# Antibody contacts on a Deferribacterales thioredoxin-like domain

The binder covers a surface where the target's two chain ends lie beside helices and short stretches of strand, mixing hydrophobic side chains with charged ones. The target is a thioredoxin-like fold domain-containing protein from Deferribacterales, possibly just one domain of it, and the binder is an antibody Fv.

Target sequence: MVHIEVFYNGNVDRETPDIVENIKYKFGKNVNVKLYDTNETAIPEKYGIINPPVVVIDGKKVIKLSGKDSLEEIVTKAIF

Starting design: VH: EVQLVQSGAEVKKPGESLKISCKGSGYTLIGHLIGWVRQMPGKGLEWMGIILPAIDETRYSPSFQGQVTISADKSITTAYLQWSSLKASDTAMYYCARESYNEDDEYELLWGQGTLVTVSS VL: DIVMTQTPLSSPVTLGQPASISCRSSQSLLKYKDTHYLSWLQQRPGQPPRLLIYEATNRSSGVPDRFSGSGAGTDFTLKISRVEAEDVGVYYCMQNLKTPYTFGGGTKVEIK

Computed backbone of the complex, before any changes:
């Protein structure tokens, strides 16, 4: 199981929640995804200073999300 | 009850093609990883490759890359292992396995009953 | 690829006595928190493999508590506290940390 935290700015980003739901559907229980709105939950300082949207893989690898296909590619690489 | 049901035993000649199947009983394969494992007579287990049917992504062990094709049908109910040209050295038991996590995040690895493939002149 | 080295190759055991099987990986299998991506499988004669232990220490559903897994990093152990006749077969360790998944060479447990 791959553990993923996704941080997004809920004030301006209306796409990331839908992208996460599609990931949950496609990957099922092979991925555990937690979605955080940065207006309610700050990105932990240990992940560095980075603008949302951001994905963190297994609490360690921090990746800036860019484009719609980037999360699926990131999750695919992490599973395999 | 969830089961993986594989196609029946095959007796083939070298050079023939073959496609064997692994079907999920009572559910689709969406959201699950399906692997294929070879066991040569009297030998251990060898991981051949794995597919995530929902996104049609496959990974092969190096020894099997280019030797077989792993696929799934568009309804995501059945996974396949396929040879374009069988060799006598392909004689083995072939298992499919489903990797998943249950509702309590507990790991599961379910195995099909196996498909015996015999390739002889 | 992650190489899995399993010892012994054969473990003849008196009925009711313990058995211990070792598995060593060429890389750490630790991934998330304290979770190690190491499984133990049992293959009884003429049967498909069956999951016994997942994530190094957790028994799969329906597995008797005489089976226990331990270890961390690169060194793992499967123990059978009291071997029964139904425990005869070949035991494999497997890593599912990264593709390609790899198996240990197997350990044959038999009653002497």
């Amino acid at each position: 199981m791959v553990h993923i935290e996704v941080f997004y700015n809920g004030n301006v980003d209306r796409e990331t929640p839908d992208i996460v739901e599609n990931i949950k559907y496609k990957f099922g229980k092979n991925v555990n995804v937690k979605l955080y709105d940065t207006n309610e939950t700050a990105i932990p300082e240990k992940y560095g200073i980075i603008n949302p949207p951001v994905v963190v893989i297994d609490g360690k690898k921090v990746i800036k999300l860019s484009g719609k296909d980037s999360l699926e590619e990131i999750v695919t690489k992490a599973i395999f | 009850e969830v089961q993986l049901v594989q196609s029946g035993a095959e007796v083939k000649k070298p050079g023939e093609s073959l496609k064997i199947s692994c079907k999920g009983s009572g559910y689709t394969l969406i959201g699950h990883l399906i692997g294929w494992v070879r066991q040569m007579p009297g030998k251990g287990l060898e991981w051949m490759g794995i597919i995530l049917p929902a996104i049609d992504e496959t990974r092969y062990s190096p020894s099997f890359q280019g030797q077989v094709t792993i696929s799934a049908d568009k309804s995501i109910t059945t996974a396949y292992l396929q040879w374009s040209s069988l060799k006598a050295s392909d004689t083995a038991m072939y298992y499919c396995a489903r990797e998943s996590y249950n509702e309590d995040d507990e790991y599961e690895l379910l195995w099909g009953q196996g498909t015996l493939v015999t390739v002889s002149s | 690829d992650i190489v899995m080295t399993q010892t012994p190759l054969s473990s003849p055991v008196t009925l009711g006595q313990p058995a211990s099987i070792s598995c060593r990986s060429s890389q750490s299998l630790l991934k998330y928190k304290d979770t190690h991506y190491l499984s133990w499988l049992q293959q009884r004669p003429g049967q498909p493999p069956r999951l016994l232990i997942y994530e190094a220490t957790n028994r799969s559903s329906g597995v008797p508590d005489r089976f226990s897994g331990s270890g961390a990093g690169t060194d793992f152990t499967l123990k059978i506290s009291r071997v029964e006749a139904e425990d005869v077969g070949v035991y494999y360790c497997m890593q599912n940390l990264k593709t390609p998944y790899t198996f240990g060479g197997g350990t044959k447990v038999e009653i002497k």

All structures and outcomes here are a model's predictions, not laboratory measurements. Binder residues carry H: or L: for the heavy or light chain, and target residues have no prefix. Numbering runs sequentially along each chain. Each variant is built on the current lead, initially the starting design, and compared with it.

## CDR-L1 and the rim of the site

Modeling suggests that with L:K31F the binder loses much of its affinity. L:Lys31 lies against Asp58 and forms a salt bridge with it, which phenylalanine cannot do. Losing the charge is a plausible cause, though the variant cannot be placed reliably on the target. The starting design stays.

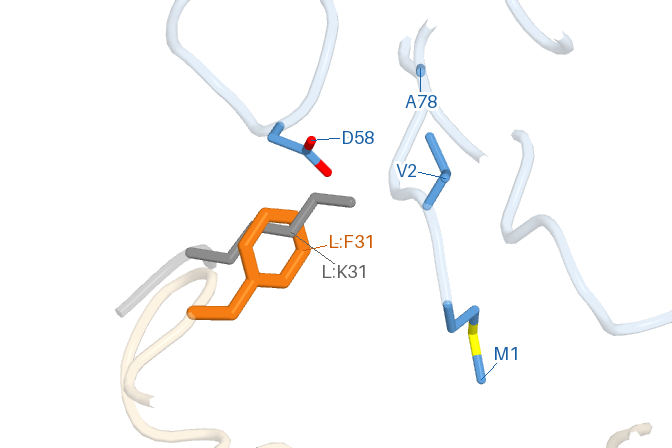
L:K31F near Met1, Val2, Asp58 and Ala78, with the old side chain gray, the new one orange and target residues blue. These views use one predicted model apiece and draw its polar contacts as dashes; some don't hold up in repeat predictions, and the text doesn't count them.

Owing to H:I30T + L:K98Q, the predicted complex strengthens, and this variant becomes the current lead. In CDR-H1, H:Ile30 grazes Tyr25, while threonine grazes both Tyr25 and Lys26. In CDR-L3, L:Gln98 only brushes Phe80, as the lysine does. Elsewhere, H:Tyr101 stops packing against Lys29. These contacts do not explain the gain, and neither substitution can be credited alone.

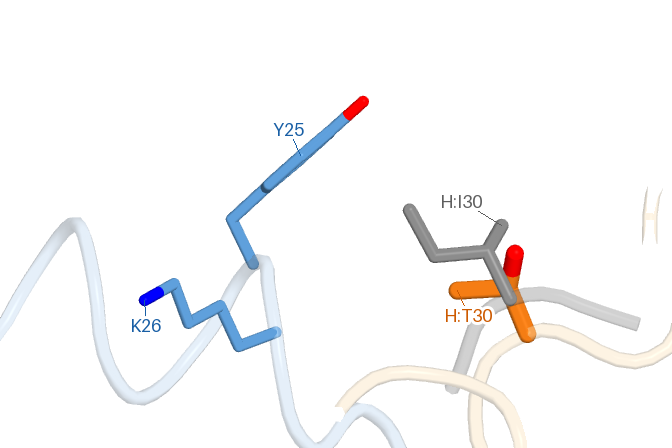
H:I30T beside Tyr25 and Lys26.

If H:L33M + L:K31Y is made, binding is likely to be far poorer. H:Met33 keeps the leucine's contacts with Ile79 and Phe80. L:Tyr31 trades the Asp58 salt bridge for a hydrogen bond and gives up the Val2 contact and a backbone hydrogen bond to Lys60. L:Thr99 also loses its packing and backbone-to-backbone hydrogen bond with Phe80, although H:Ala54 gains contact with Lys26. The missing charge is again a suspect, but the methionine may contribute. Both are dropped.

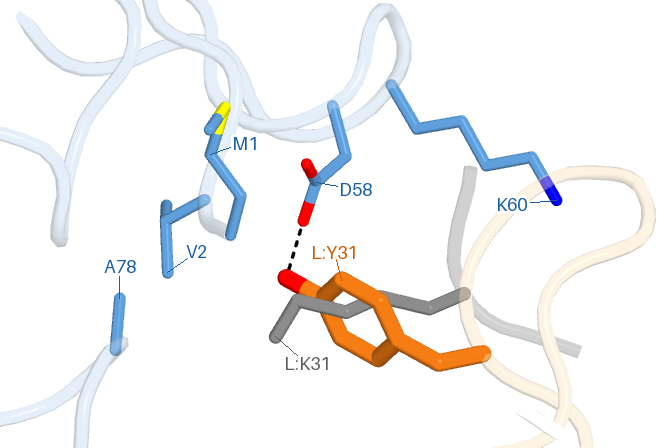
L:K31Y with Met1, Val2, Asp58, Lys60 and Ala78.

## CDR-H2 against the helices

H:I55V is predicted to make the binder bind better, and it joins the current lead. Isoleucine rests on Phe27 and Thr76. Valine, one carbon smaller, keeps both and adds Lys26 and Glu72, while H:Leu52 gains contact with Ile79. The shorter branched side chain may let the loop settle more snugly against the helices.

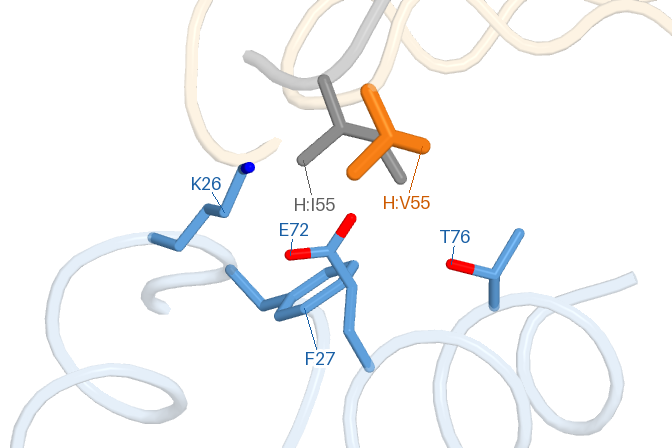
H:I55V among Lys26, Phe27, Glu72 and Thr76.

Modeling suggests that H:E57T costs affinity, so the glutamate stays. Both side chains lie against Thr76 and Phe80, leaving the loss unexplained by contacts. Glutamate's reach or charge may matter here.

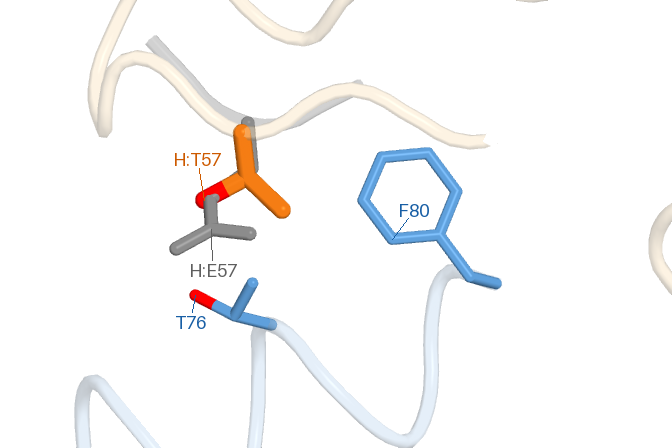
H:E57T beside Thr76 and Phe80.

With H:T58M, the modeled complex holds about as well as before. Threonine only skims Phe80 and methionine makes no lasting contact, suggesting that this side chain contributes little. The substitution is not kept.

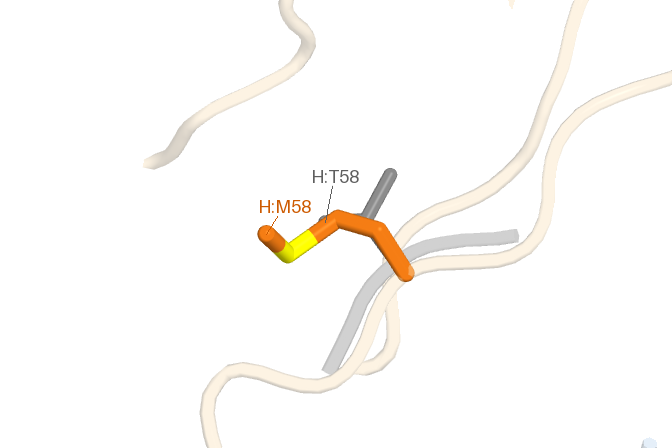
H:T58M, with no target residue close enough to draw.

## Around the target's N-terminus

If H:Y101F + L:Q98D is made, binding is expected to be comparable. In CDR-H3, phenylalanine still sits against Met1 but lacks the tyrosine's hydrogen bond to its backbone. L:Asp98 brushes Phe80 just as glutamine does. The hydrogen bond appears dispensable, unless the two substitutions offset each other. The current lead is unchanged.

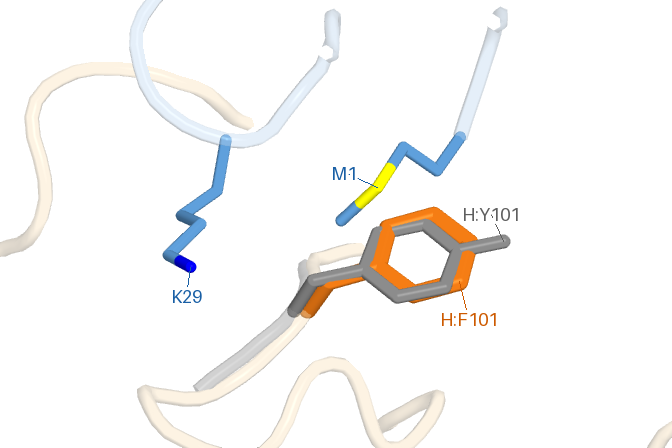
H:Y101F near Met1 and Lys29.

The prediction for L:K31H is much worse binding, and lysine stays. Histidine still touches Asp58 and forms hydrogen bonds to it and to the Met1 backbone, but the salt bridge is gone. Histidine is mostly uncharged at neutral pH, so the result suggests that hydrogen bonds cannot stand in for a positive charge here.

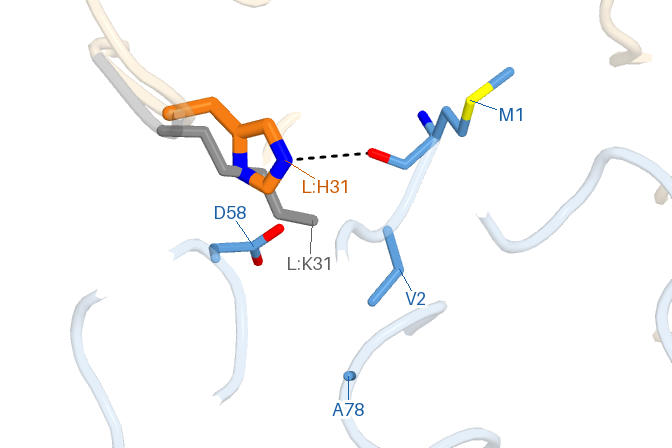
L:K31H with Met1, Val2, Asp58 and Ala78.

Modeling suggests that with L:Y37N the binder gains affinity, and the substitution is carried forward. This CDR-L1 tyrosine hydrogen-bonds to the Met1 backbone, whereas asparagine has no stable contact with the target. A lost bond does not explain a gain, though removing the bulky ring might ease the fit around the chain end.

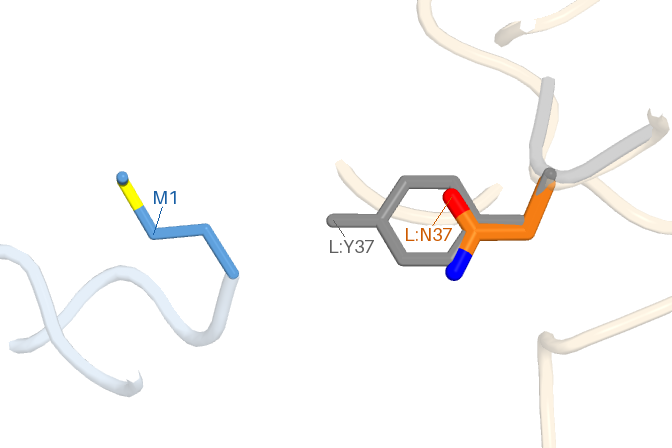
L:Y37N beside Met1.

## The heavy-chain loops around Phe27 and Lys29

Owing to H:V55I + H:D105E, the predicted complex weakens sharply. The restored isoleucine touches Phe27 and Thr76, where valine touches Lys26, Phe27 and Glu72. In CDR-H3, H:Asp105 lies against Met1 and forms a salt bridge with Lys29, and the longer glutamate keeps neither contact despite its equal charge. Undoing a favorable substitution and breaking this pairing probably both cost something. Neither is kept.

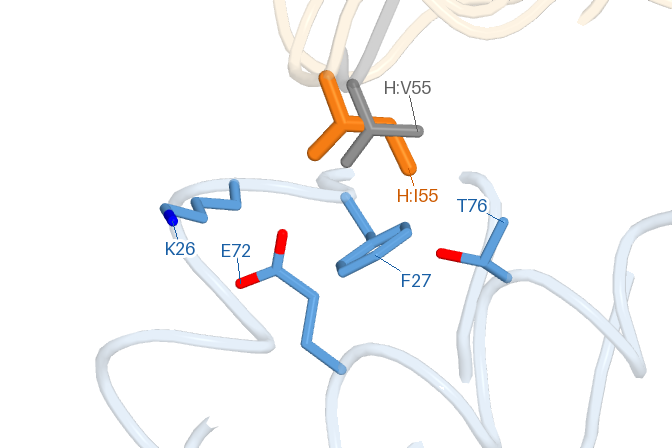
H:V55I among Lys26, Phe27, Glu72 and Thr76.

If H:L52T + H:D105F is made, binding is expected to be far poorer, so the current lead stands. H:Leu52 spans the hydrophobic group of Phe27, Ile79 and Phe80, which a smaller, polar threonine would probably cover less well. Phenylalanine, in turn, cannot replace the aspartate's salt bridge to Lys29. The variant has no dependable placement on the target, so its contacts are unknown, as is each substitution's share of the loss.

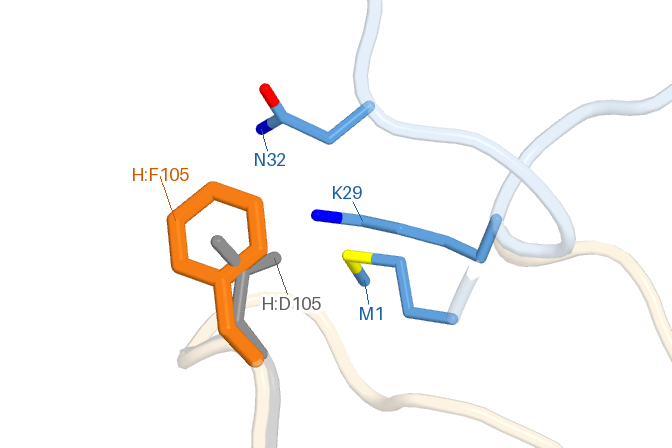
H:D105F, with the variant laid onto the earlier design's pose, near Met1, Lys29 and Asn32.

H:G31Y + H:A54W is computed to make the binder bind much worse, and the pair is dropped. H:Gly31 lightly skirts Phe27 through Asn30, and H:Ala54 just reaches Lys26. The new tyrosine presses on Lys26 and Phe27 and the tryptophan on Lys26, while H:Val55 loses Glu72. Two large rings may crowd this helix and displace the neighboring loop, despite the contacts they add.

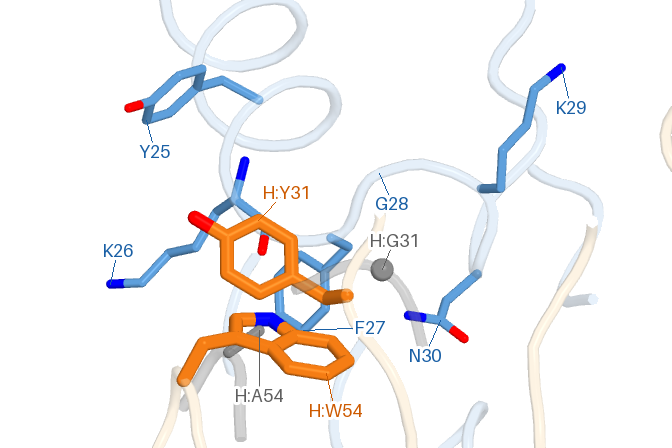
H:G31Y + H:A54W along the target stretch from Tyr25 to Asn30.

## CDR-L1 and the heavy-chain contacts

Modeling suggests that with L:N37A the binder retains its affinity. Neither residue holds a steady contact with the target, so the earlier gain here more likely comes from removing tyrosine than from anything particular to asparagine. The current lead keeps L:Asn37.

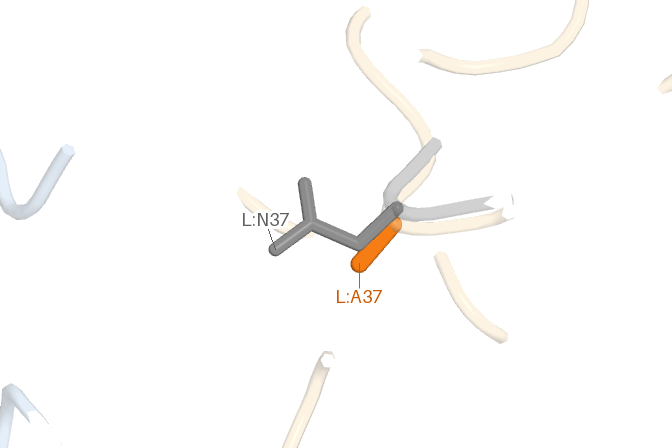
L:N37A, with no target residue near enough to show.

With H:N102D, the predicted complex stays much as it is. Both residues only graze Lys29, and the added negative charge forms no salt bridge. Merely placing an acid near a lysine seems insufficient, and the asparagine stays.

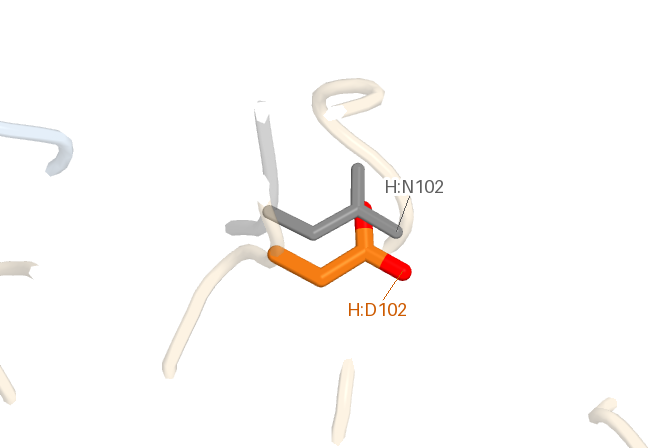
H:N102D, with no target residue within drawing range.

If H:V55I + L:K31R is made, binding is predicted to be poorer, and the pair is not adopted. Arginine preserves the packing and salt bridge with Asp58, but exchanges the backbone hydrogen bond to Lys60 for a bond to the Ala78 backbone. Isoleucine touches Thr76 in place of Glu72. Elsewhere, H:Leu52 loses Ile79 and H:Tyr101 gains Lys29. Since isoleucine already fares worse than valine on its own, the loss cannot be pinned on arginine.

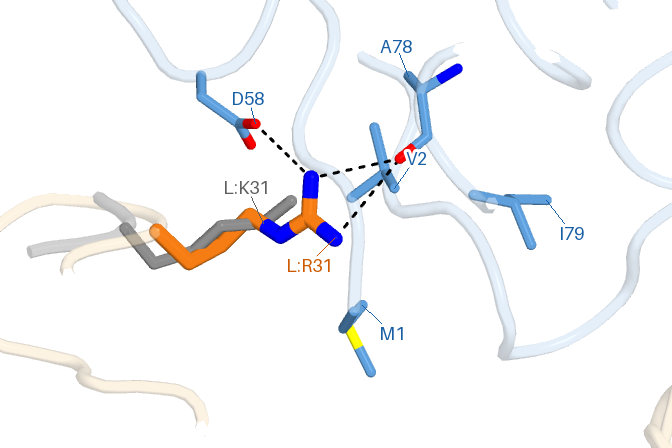
L:K31R with Met1, Val2, Asp58, Ala78 and Ile79.

## The whole interface

The best design carries H:I30T + H:I55V + L:Y37N + L:K98Q. It is predicted to bind far better than the starting design, and its interface is modeled with confidence.

Final design: VH: EVQLVQSGAEVKKPGESLKISCKGSGYTLTGHLIGWVRQMPGKGLEWMGIILPAVDETRYSPSFQGQVTISADKSITTAYLQWSSLKASDTAMYYCARESYNEDDEYELLWGQGTLVTVSS VL: DIVMTQTPLSSPVTLGQPASISCRSSQSLLKYKDTHNLSWLQQRPGQPPRLLIYEATNRSSGVPDRFSGSGAGTDFTLKISRVEAEDVGVYYCMQNLQTPYTFGGGTKVEIK

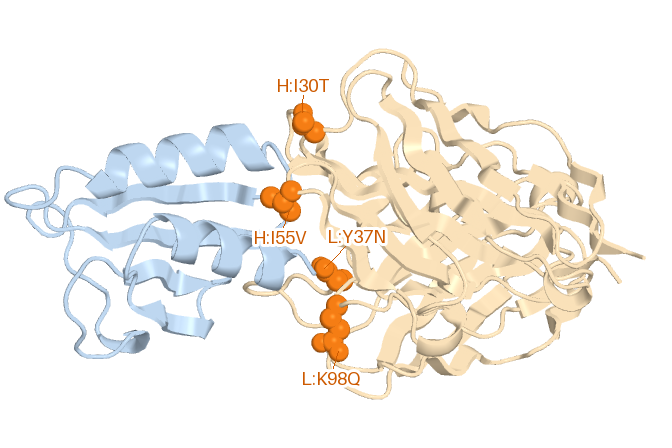
The final complex, with the target pale blue, the binder pale orange and side chains that differ from the start as orange spheres.

The predictions favor hydrophobic cover over Phe27, Ile79 and Phe80, supplied by H:Leu33, H:Ile50, H:Leu52 and a compact H:Val55. Phe80 is further held by H:Glu57, H:Arg59 and hydrogen bonds from L:Thr99. They also favor two charge pairs: a positive L:Lys31 facing Asp58 and, on evidence from paired substitutions only, a short acidic H:Asp105 facing Lys29. An aromatic ring at H:101 covers Met1, apparently without needing its hydroxyl, and a small residue suits L:37.

The predictions disfavor uncharged rings at L:31, tyrosine at L:37, isoleucine at H:55 and threonine at H:57. Paired substitutions also caution against a small polar residue at H:52, larger residues at H:105, and bulky aromatics at H:31 and H:54 together.